The target is a helix-turn-helix gluconate operon transcriptional repressor from Actinomyces.

Target sequence: MLTVDVSGRTPPFEQIRDQLRAQIVAGDLDVGTRLPSVRRLAADLGVAPGTVARAYRELEQAGLVRTNRRTGTIVAPPAAVGGRSAAEFAAYCVAGMRGLGLTDEQIVAAVQDCLRRDPRPPTDLGT

Starting minibinder sequence: SKNEESIRIFAEQARLILSLMGETEDAKKALRELEEIYKKAKKKGDTLKEFYYAVLKLFLRLKDEGLINDKIMDLFYIAFYLVRKAQ

In silico complex, binder last:
């Protein structure tokens, strides 16, 4: 279910993009799921079609969906979401922490503290 | 259980992410709200997914208020993805 709060600070296109991304990440929208047409979703949400089009375009640019002339916009294959290397995930984490103003030293300390409090079970081939 | 362990791990990751807001009053309030969501999830026996969406609601509100940005939202999504895949 998608909702748009026009009274908030976040632009409607960003709200739509974020909610769809959240559902894709959670596995609620599986690979191959077809999203509503831009016009249909815009009508349902009471927003301009360009608002939905931008949200879908940003999801496609992030690799979360793919647009096909015959089928419309569908959730992308697993590689677009789950194909990220450990280095890629680490880069996302670091960029976010830097965006909040943390120094490299603070980032390292935070990660080390987290690891000490919540150690991983030993890895085997079945995990 | 694996579900309870996954919720605990995700809660710890969410705490870390919110701590990046600094020691402002907004950050302290956000951390208190996260703890209430976590306590409620434990009491209700939430699934990992139910807990994820409850915490997501908090993070999206913080973003709407300008207290966190898209990069921090990326960390939130990456953290959950990793927890879900480990489950």
């Amino acid at each position: 279910m998608l909702t748009v709060d026009v009274s908030g600070r976040t632009p409607p296109f960003e709200q739509i993009r974020d909610q769809l991304r959240a559902q894709i990440v959670a596995g609620d929208l599986d690979v191959g799921t077809r999203l509503p047409s831009v016009r249909r979703l815009a009508a349902d949400l009471g927003v301009a079609p360009g608002t939905v089009a931008r949200a879908y375009r940003e999801l496609e640019q992030a690799g979360l969906v793919r647009t096909n002339r015959r089928t419309g916009t569908i959730v992308a294959p697993p590689a677009a979401v789950g194909g990220r290397s450990a280095a890629e995930f680490a880069a996302y984490c670091v960029a976010g922490m830097r965006g909040l103003g943390l120094t490299d030293e603070q980032i390292v300390a935070a990660v080390q503290d987290c690891l000490r409090r919540d150690p991983r079970p030993p890895t085997d081939l079945g995990t | 259980s694996k579900n309870e362990e996954s919720i605990r791990i995700f809660a710890e990751q969410a705490r870390l992410i919110l701590s990046l807001m600094g020691e402002t009053e907004d950050a302290k309030k956000a951390l208190r709200e996260l703890e209430e969501i976590y306590k409620k999830a434990k009491k209700k026996g939430d699934t990992l997914k139910e807990f994820y969406y409850a915490v997501l609601k908090l993070f999206l509100r913080l973003k709407d208020e300008g207290l966190i940005n898209d990069k921090i939202m990326d960390l939130f999504y990456i953290a959950f993805y990793l927890v879900r895949k480990a489950q």

Nothing here is measured experimentally; all structures and effects on binding are computed predictions.

## Mutant 1

Here the binder mutation tyrosine 77 to phenylalanine is examined. Predicted binding is greatly enhanced, and the mutant becomes the baseline. Both rings lie against target Arg21, Ala22 and Val25 from helix 4, suggesting that this patch prefers a ring without a polar hydroxyl. The binder also shifts, bringing its Asp74 against target Tyr92.

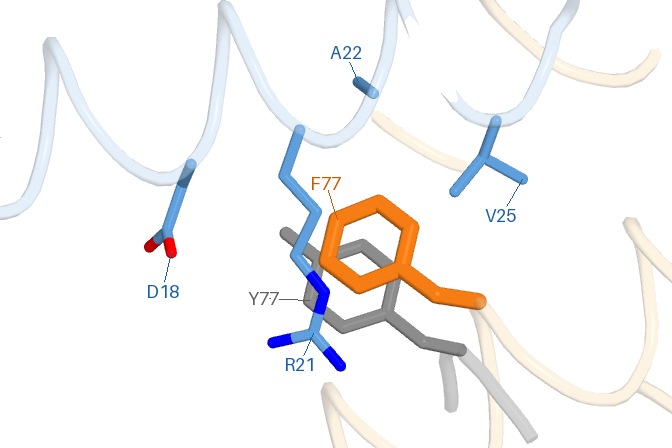
Tyrosine 77 (old side chain, gray) to phenylalanine (new, orange), with target Asp18, Arg21, Ala22 and Val25 (blue). Each close-up shows one of several predicted models, with close polar atoms joined by dashes; some don't hold up in repeat predictions, and the text doesn't count them.

## Mutant 2

Relative to the baseline, valine 83 to isoleucine seems to leave predicted complex formation unaffected. Neither side chain at this helix 4 position steadily engages the target, and valine is kept.

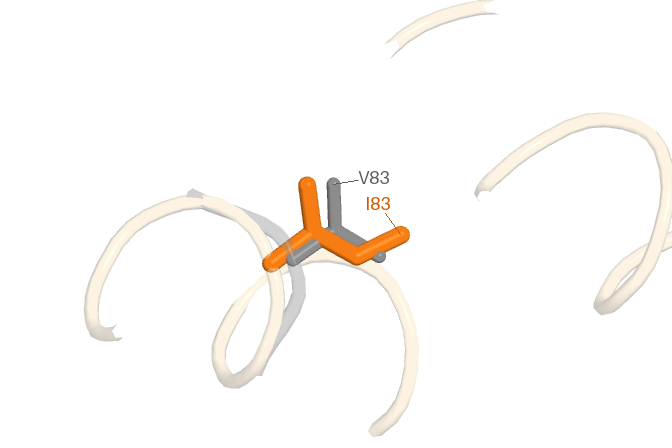
Valine 83 to isoleucine, superimposed, with no target residue near enough to draw.

## Mutant 3

In the mutant combining leucine 16 to alanine, leucine 60 to methionine, aspartate 64 to asparagine and lysine 71 to arginine, the modelled interaction is weakened. On helix 3, Asn64 keeps a hydrogen bond to target Thr10 but loses those to the backbone of Arg9 and Thr10, while Met60 still meets target Asp18. Binder Ala16 gives up target Cys114, and binder Arg71 only grazes target Ala95 and Gly96. These effects cannot be separated, and none of the mutations is kept.

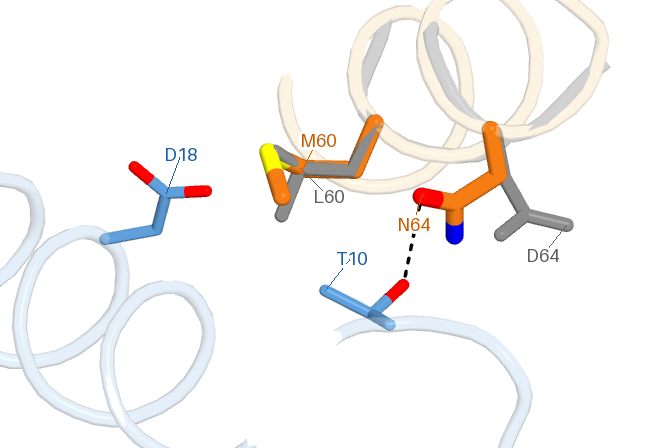
Aspartate 64 to asparagine and leucine 60 to methionine, superimposed, with target Thr10 and Asp18.

## Mutant 4

The leucine 56 to phenylalanine mutant is predicted to bind the target better. From helix 3, leucine reaches only target Ala22, whereas phenylalanine also covers Asp18 and Gln19, probably burying more of the target helix. Binder Arg84 also gains a hydrogen bond to the backbone of target Ala26. Phe56 joins the baseline.

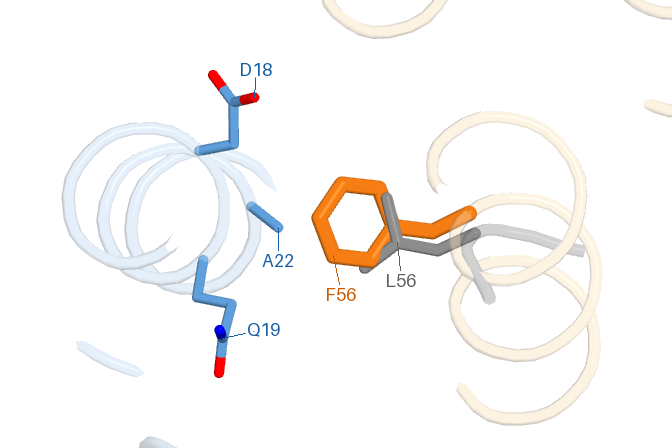
Leucine 56 to phenylalanine, with target Asp18, Gln19 and Ala22.

## Mutant 5

Once phenylalanine 77 is mutated to aspartate, the binder is expected to bind far more loosely. Aspartate forms a salt bridge with target Arg21 and still touches Val25, but the packing against Arg21 and Ala22 disappears. The charge pair apparently cannot replace the ring's nonpolar surface, and Phe77 stays.

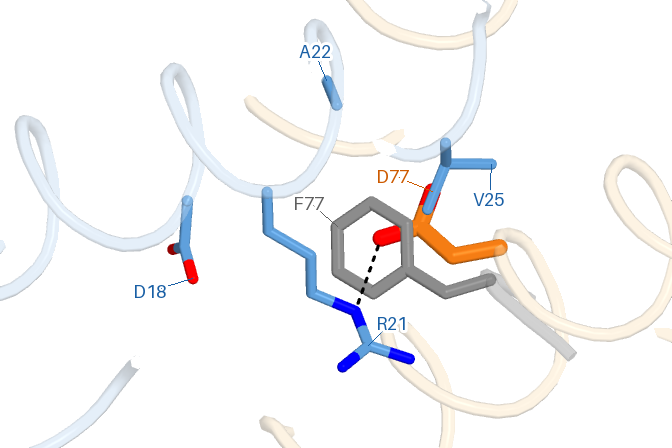
Phenylalanine 77 to aspartate, with target Asp18, Arg21, Ala22 and Val25.

## Mutant 6

Here aspartate 64 to glutamate is examined. Computed binding is diminished by it. The longer side chain holds on to target Arg9 but loses its hydrogen bonds with Thr10, which plausibly loosens the grip on this loop. The baseline is unchanged.

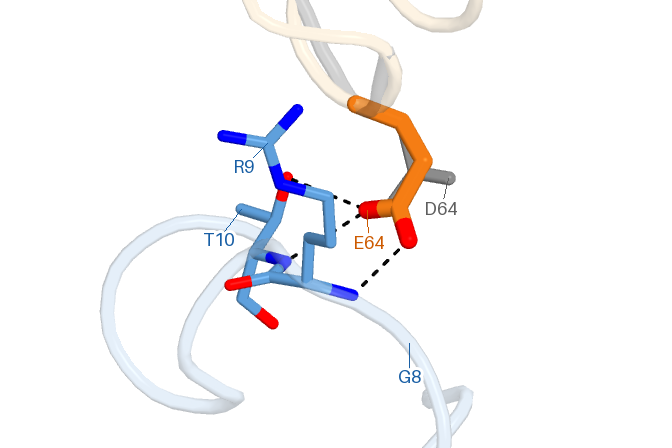
Aspartate 64 to glutamate, superimposed, with target Gly8, Arg9 and Thr10.

## Mutant 7

Relative to the baseline, leucine 31 to isoleucine appears neutral for modelled complex formation. This helix 2 position loses only a glancing contact with target Arg117, and leucine is kept.

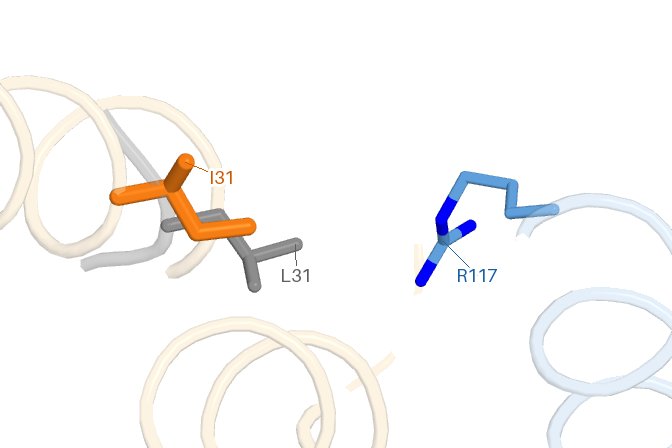
Leucine 31 to isoleucine, with target Arg117.

## Mutant 8

In the tyrosine 53 to tryptophan mutant, the predicted interaction is weakened. The larger ring on helix 3 keeps target Ala22 and Ala26 and adds Gln23, but forfeits the hydrogen bond to Asp28. Binder Phe56 and Leu60 also come away from target Asp18. The added bulk seems a poor exchange for the hydroxyl, and Tyr53 stays.

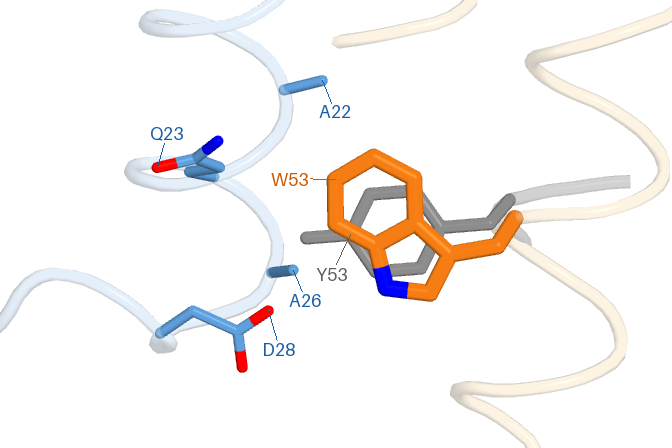
Tyrosine 53 to tryptophan, with target Ala22, Gln23, Ala26 and Asp28.

## Mutant 9

The glutamine 13 to glutamate mutant is expected to bind about equally well. Glutamine, on helix 1, merely brushes target Phe89, and glutamate has no lasting contact. The mutation is not carried forward.

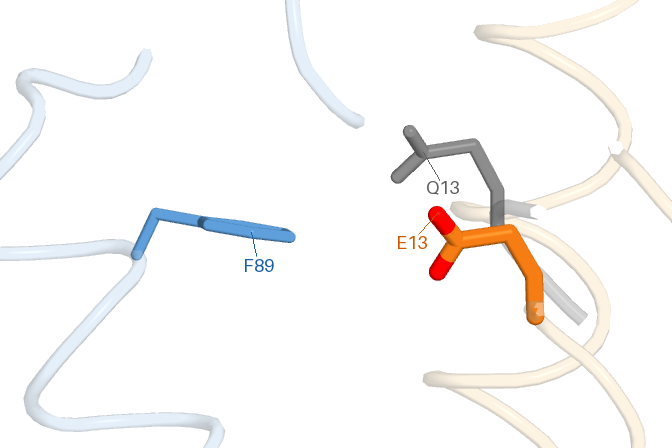
Glutamine 13 to glutamate, with target Phe89.

## Mutant 10

Once leucine 16 to lysine, tyrosine 52 to phenylalanine, aspartate 64 to glutamate and isoleucine 78 to asparagine are introduced together, the binder is predicted to bind more tightly. All four enter the baseline.

On helix 3, Phe52 gives up a hydrogen bond to the backbone of target Ala22 but extends its packing from Ala22 and Ala26 to Val25. On helix 4, Asn78 trades contact with target Phe89 and Tyr92 for a hydrogen bond to Arg21. Binder Lys16 loses target Cys114. Binder Glu64 now hydrogen-bonds with both Arg9 and Thr10 of the target, unlike in mutant 6, so its effect seems to depend on context. No single mutation can be credited.

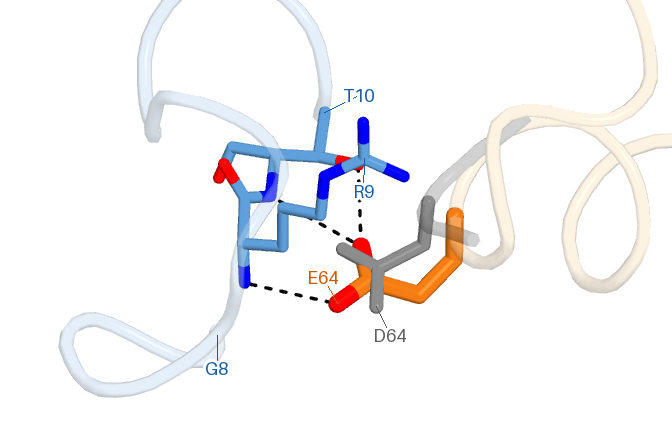
Aspartate 64 to glutamate, with target Gly8, Arg9 and Thr10.

## Mutant 11

Here lysine 63 to tryptophan is examined. Predicted binding is sharply diminished. Lysine, on helix 3, forms salt bridges with target Glu14 and Asp18, which an uncharged ring cannot supply. That loss is a likely cause, although the mutant cannot be placed reliably on the target and its contacts are unknown. Lys63 stays.

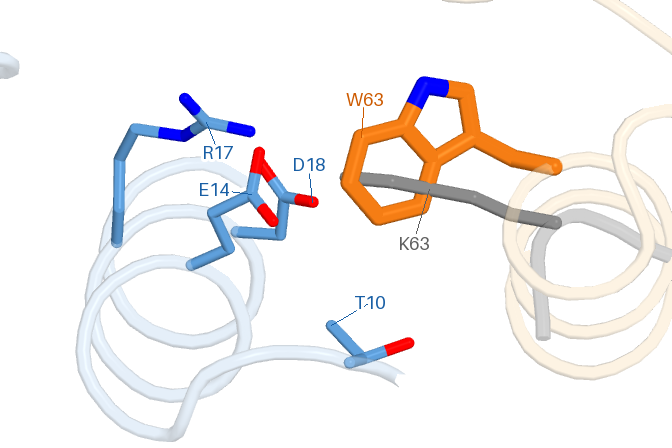
Lysine 63 to tryptophan, with target Thr10, Glu14, Arg17 and Asp18.

## Mutant 12

Relative to the baseline, arginine 15 to lysine, phenylalanine 52 to tyrosine, phenylalanine 56 to leucine and lysine 57 to glutamate together seem to disfavor modelled complex formation. Binder positions 15 and 57 have no stable target contact before or after. Binder Tyr52 regains its backbone hydrogen bond to target Ala22 but loses Val25, while binder Leu56 leaves target Asp18 and Gln19 and scarcely reaches Ala22. Reduced packing is a plausible explanation, and the baseline stands.

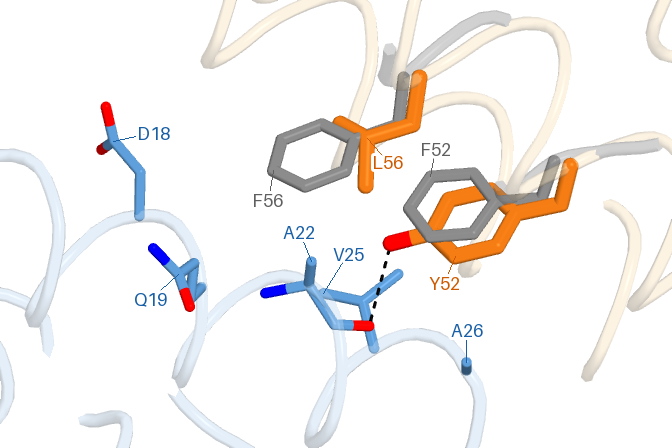
Phenylalanine 52 to tyrosine and phenylalanine 56 to leucine, with target Asp18, Gln19, Ala22, Val25 and Ala26.

## Mutant 13

In the valine 83 to isoleucine mutant of the current baseline, the computed interaction is preserved. The binder moves, but position 83 again has no consistent partner on the target. Valine remains.

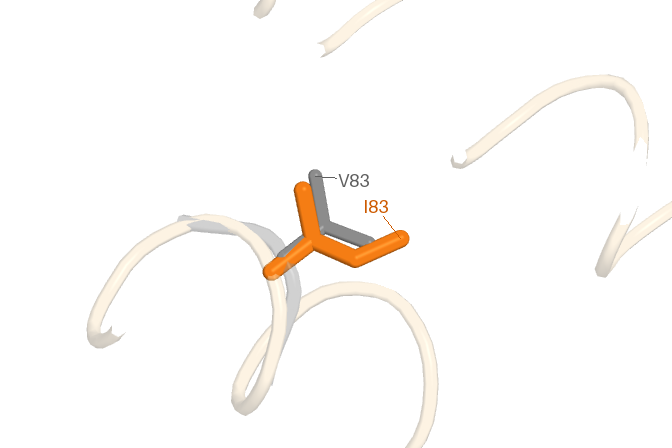
Valine 83 to isoleucine, superimposed, with no target residue in drawing range.

## Mutant 14

The tyrosine 53 to asparagine mutant is predicted to bind far worse. Asparagine is polar but apparently too short to replace either the ring against target Ala26 or the hydrogen bond to Asp28. The binder repositions, and its Lys49 no longer rests against target Asp28. Tyr53 is retained.

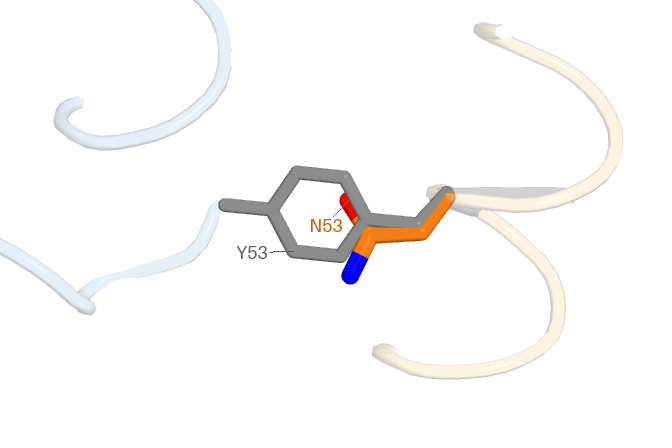
Tyrosine 53 to asparagine, superimposed, with no target residue near enough to draw.

## Mutant 15

Once lysine 40 to glutamate, phenylalanine 52 to tyrosine, phenylalanine 56 to leucine and glutamate 64 to asparagine are combined, the binder is expected to bind far more loosely. The packing losses of mutant 12 recur, and binder Asn64 keeps only a hydrogen bond to target Thr10, releasing Arg9 and the loop backbone. Position 40, on helix 2, engages the target in neither form. Weakening the loop and helix contacts together may explain the large effect. The set is discarded.

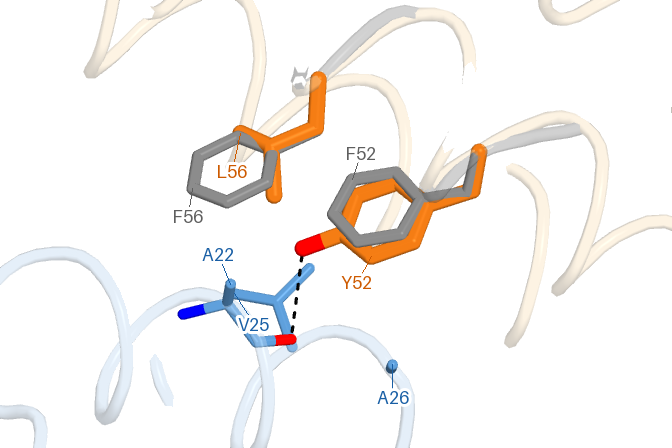
Phenylalanine 52 to tyrosine and phenylalanine 56 to leucine, superimposed, with target Ala22, Val25 and Ala26.

## Mutant 16

Here phenylalanine 77 to tyrosine is examined. Modelled binding is diminished, consistent with mutant 1. Tyrosine gains a hydrogen bond to the backbone of target Asp18, but the binder shifts, its Phe56 leaving target Gln19 and its Glu64 losing the bonds to target Thr10. Accommodating the hydroxyl seems to cost more than it returns, and Phe77 stays.

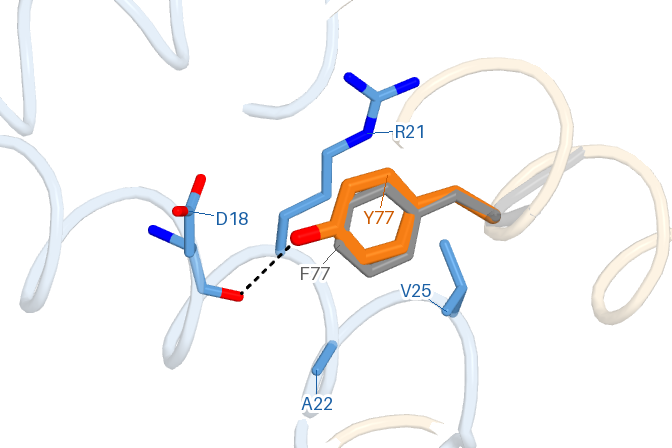
Phenylalanine 77 to tyrosine, superimposed, with target Asp18, Arg21, Ala22 and Val25.

## Mutant 17

Relative to the baseline, tyrosine 81 to methionine seems to leave predicted complex formation unaffected. From helix 4, tyrosine touches target Pro78, and methionine adds target Val25 and Val81. The contacts do not explain why this brings no gain. Tyrosine is kept.

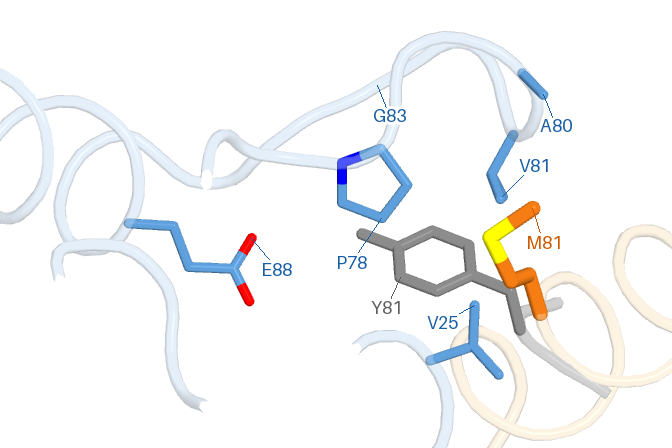
Tyrosine 81 to methionine, with target residues including Val25, Pro78 and Val81.

## Final design and target preferences

The best design is mutant 10, predicted to bind far better than the start through a confidently modelled interface. It carries Lys16, Phe52, Phe56, Glu64, Phe77 and Asn78.

Final sequence: SKNEESIRIFAEQARKILSLMGETEDAKKALRELEEIYKKAKKKGDTLKEFFYAVFKLFLRLKEEGLINDKIMDLFFNAFYLVRKAQ

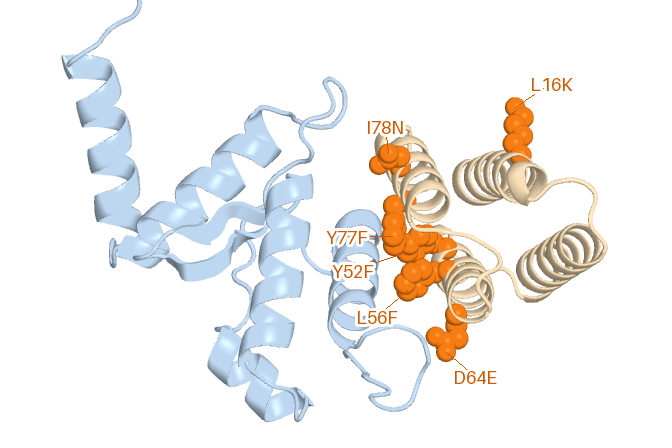
The final complex, with the target pale blue, the binder pale orange and side chains that differ from the start as orange spheres.

The predictions favor aromatic side chains on binder helices 3 and 4 covering the target helix from Asp18 to Ala26. Single mutations support phenylalanine at 56 and 77, and tyrosine at 53, where the hydroxyl reaches target Asp28. Binder Phe52 and Phe80 complete this surface, although neither is tested alone.

Around this core, the predictions favor lysine at 63, facing target Glu14 and Asp18, and an acidic residue at 64 that hydrogen-bonds with both Arg9 and Thr10 of the target loop. Binder Lys49, Asp70 and Asp74 form salt bridges with target Asp28, Arg17 and Arg21, respectively, but their importance is untested.

The predictions disfavor tyrosine or aspartate at 77, leucine at 56, tryptophan or asparagine at 53, and tryptophan at 63. The mutations tried at binder positions 13, 31, 81 and 83 make little predicted difference.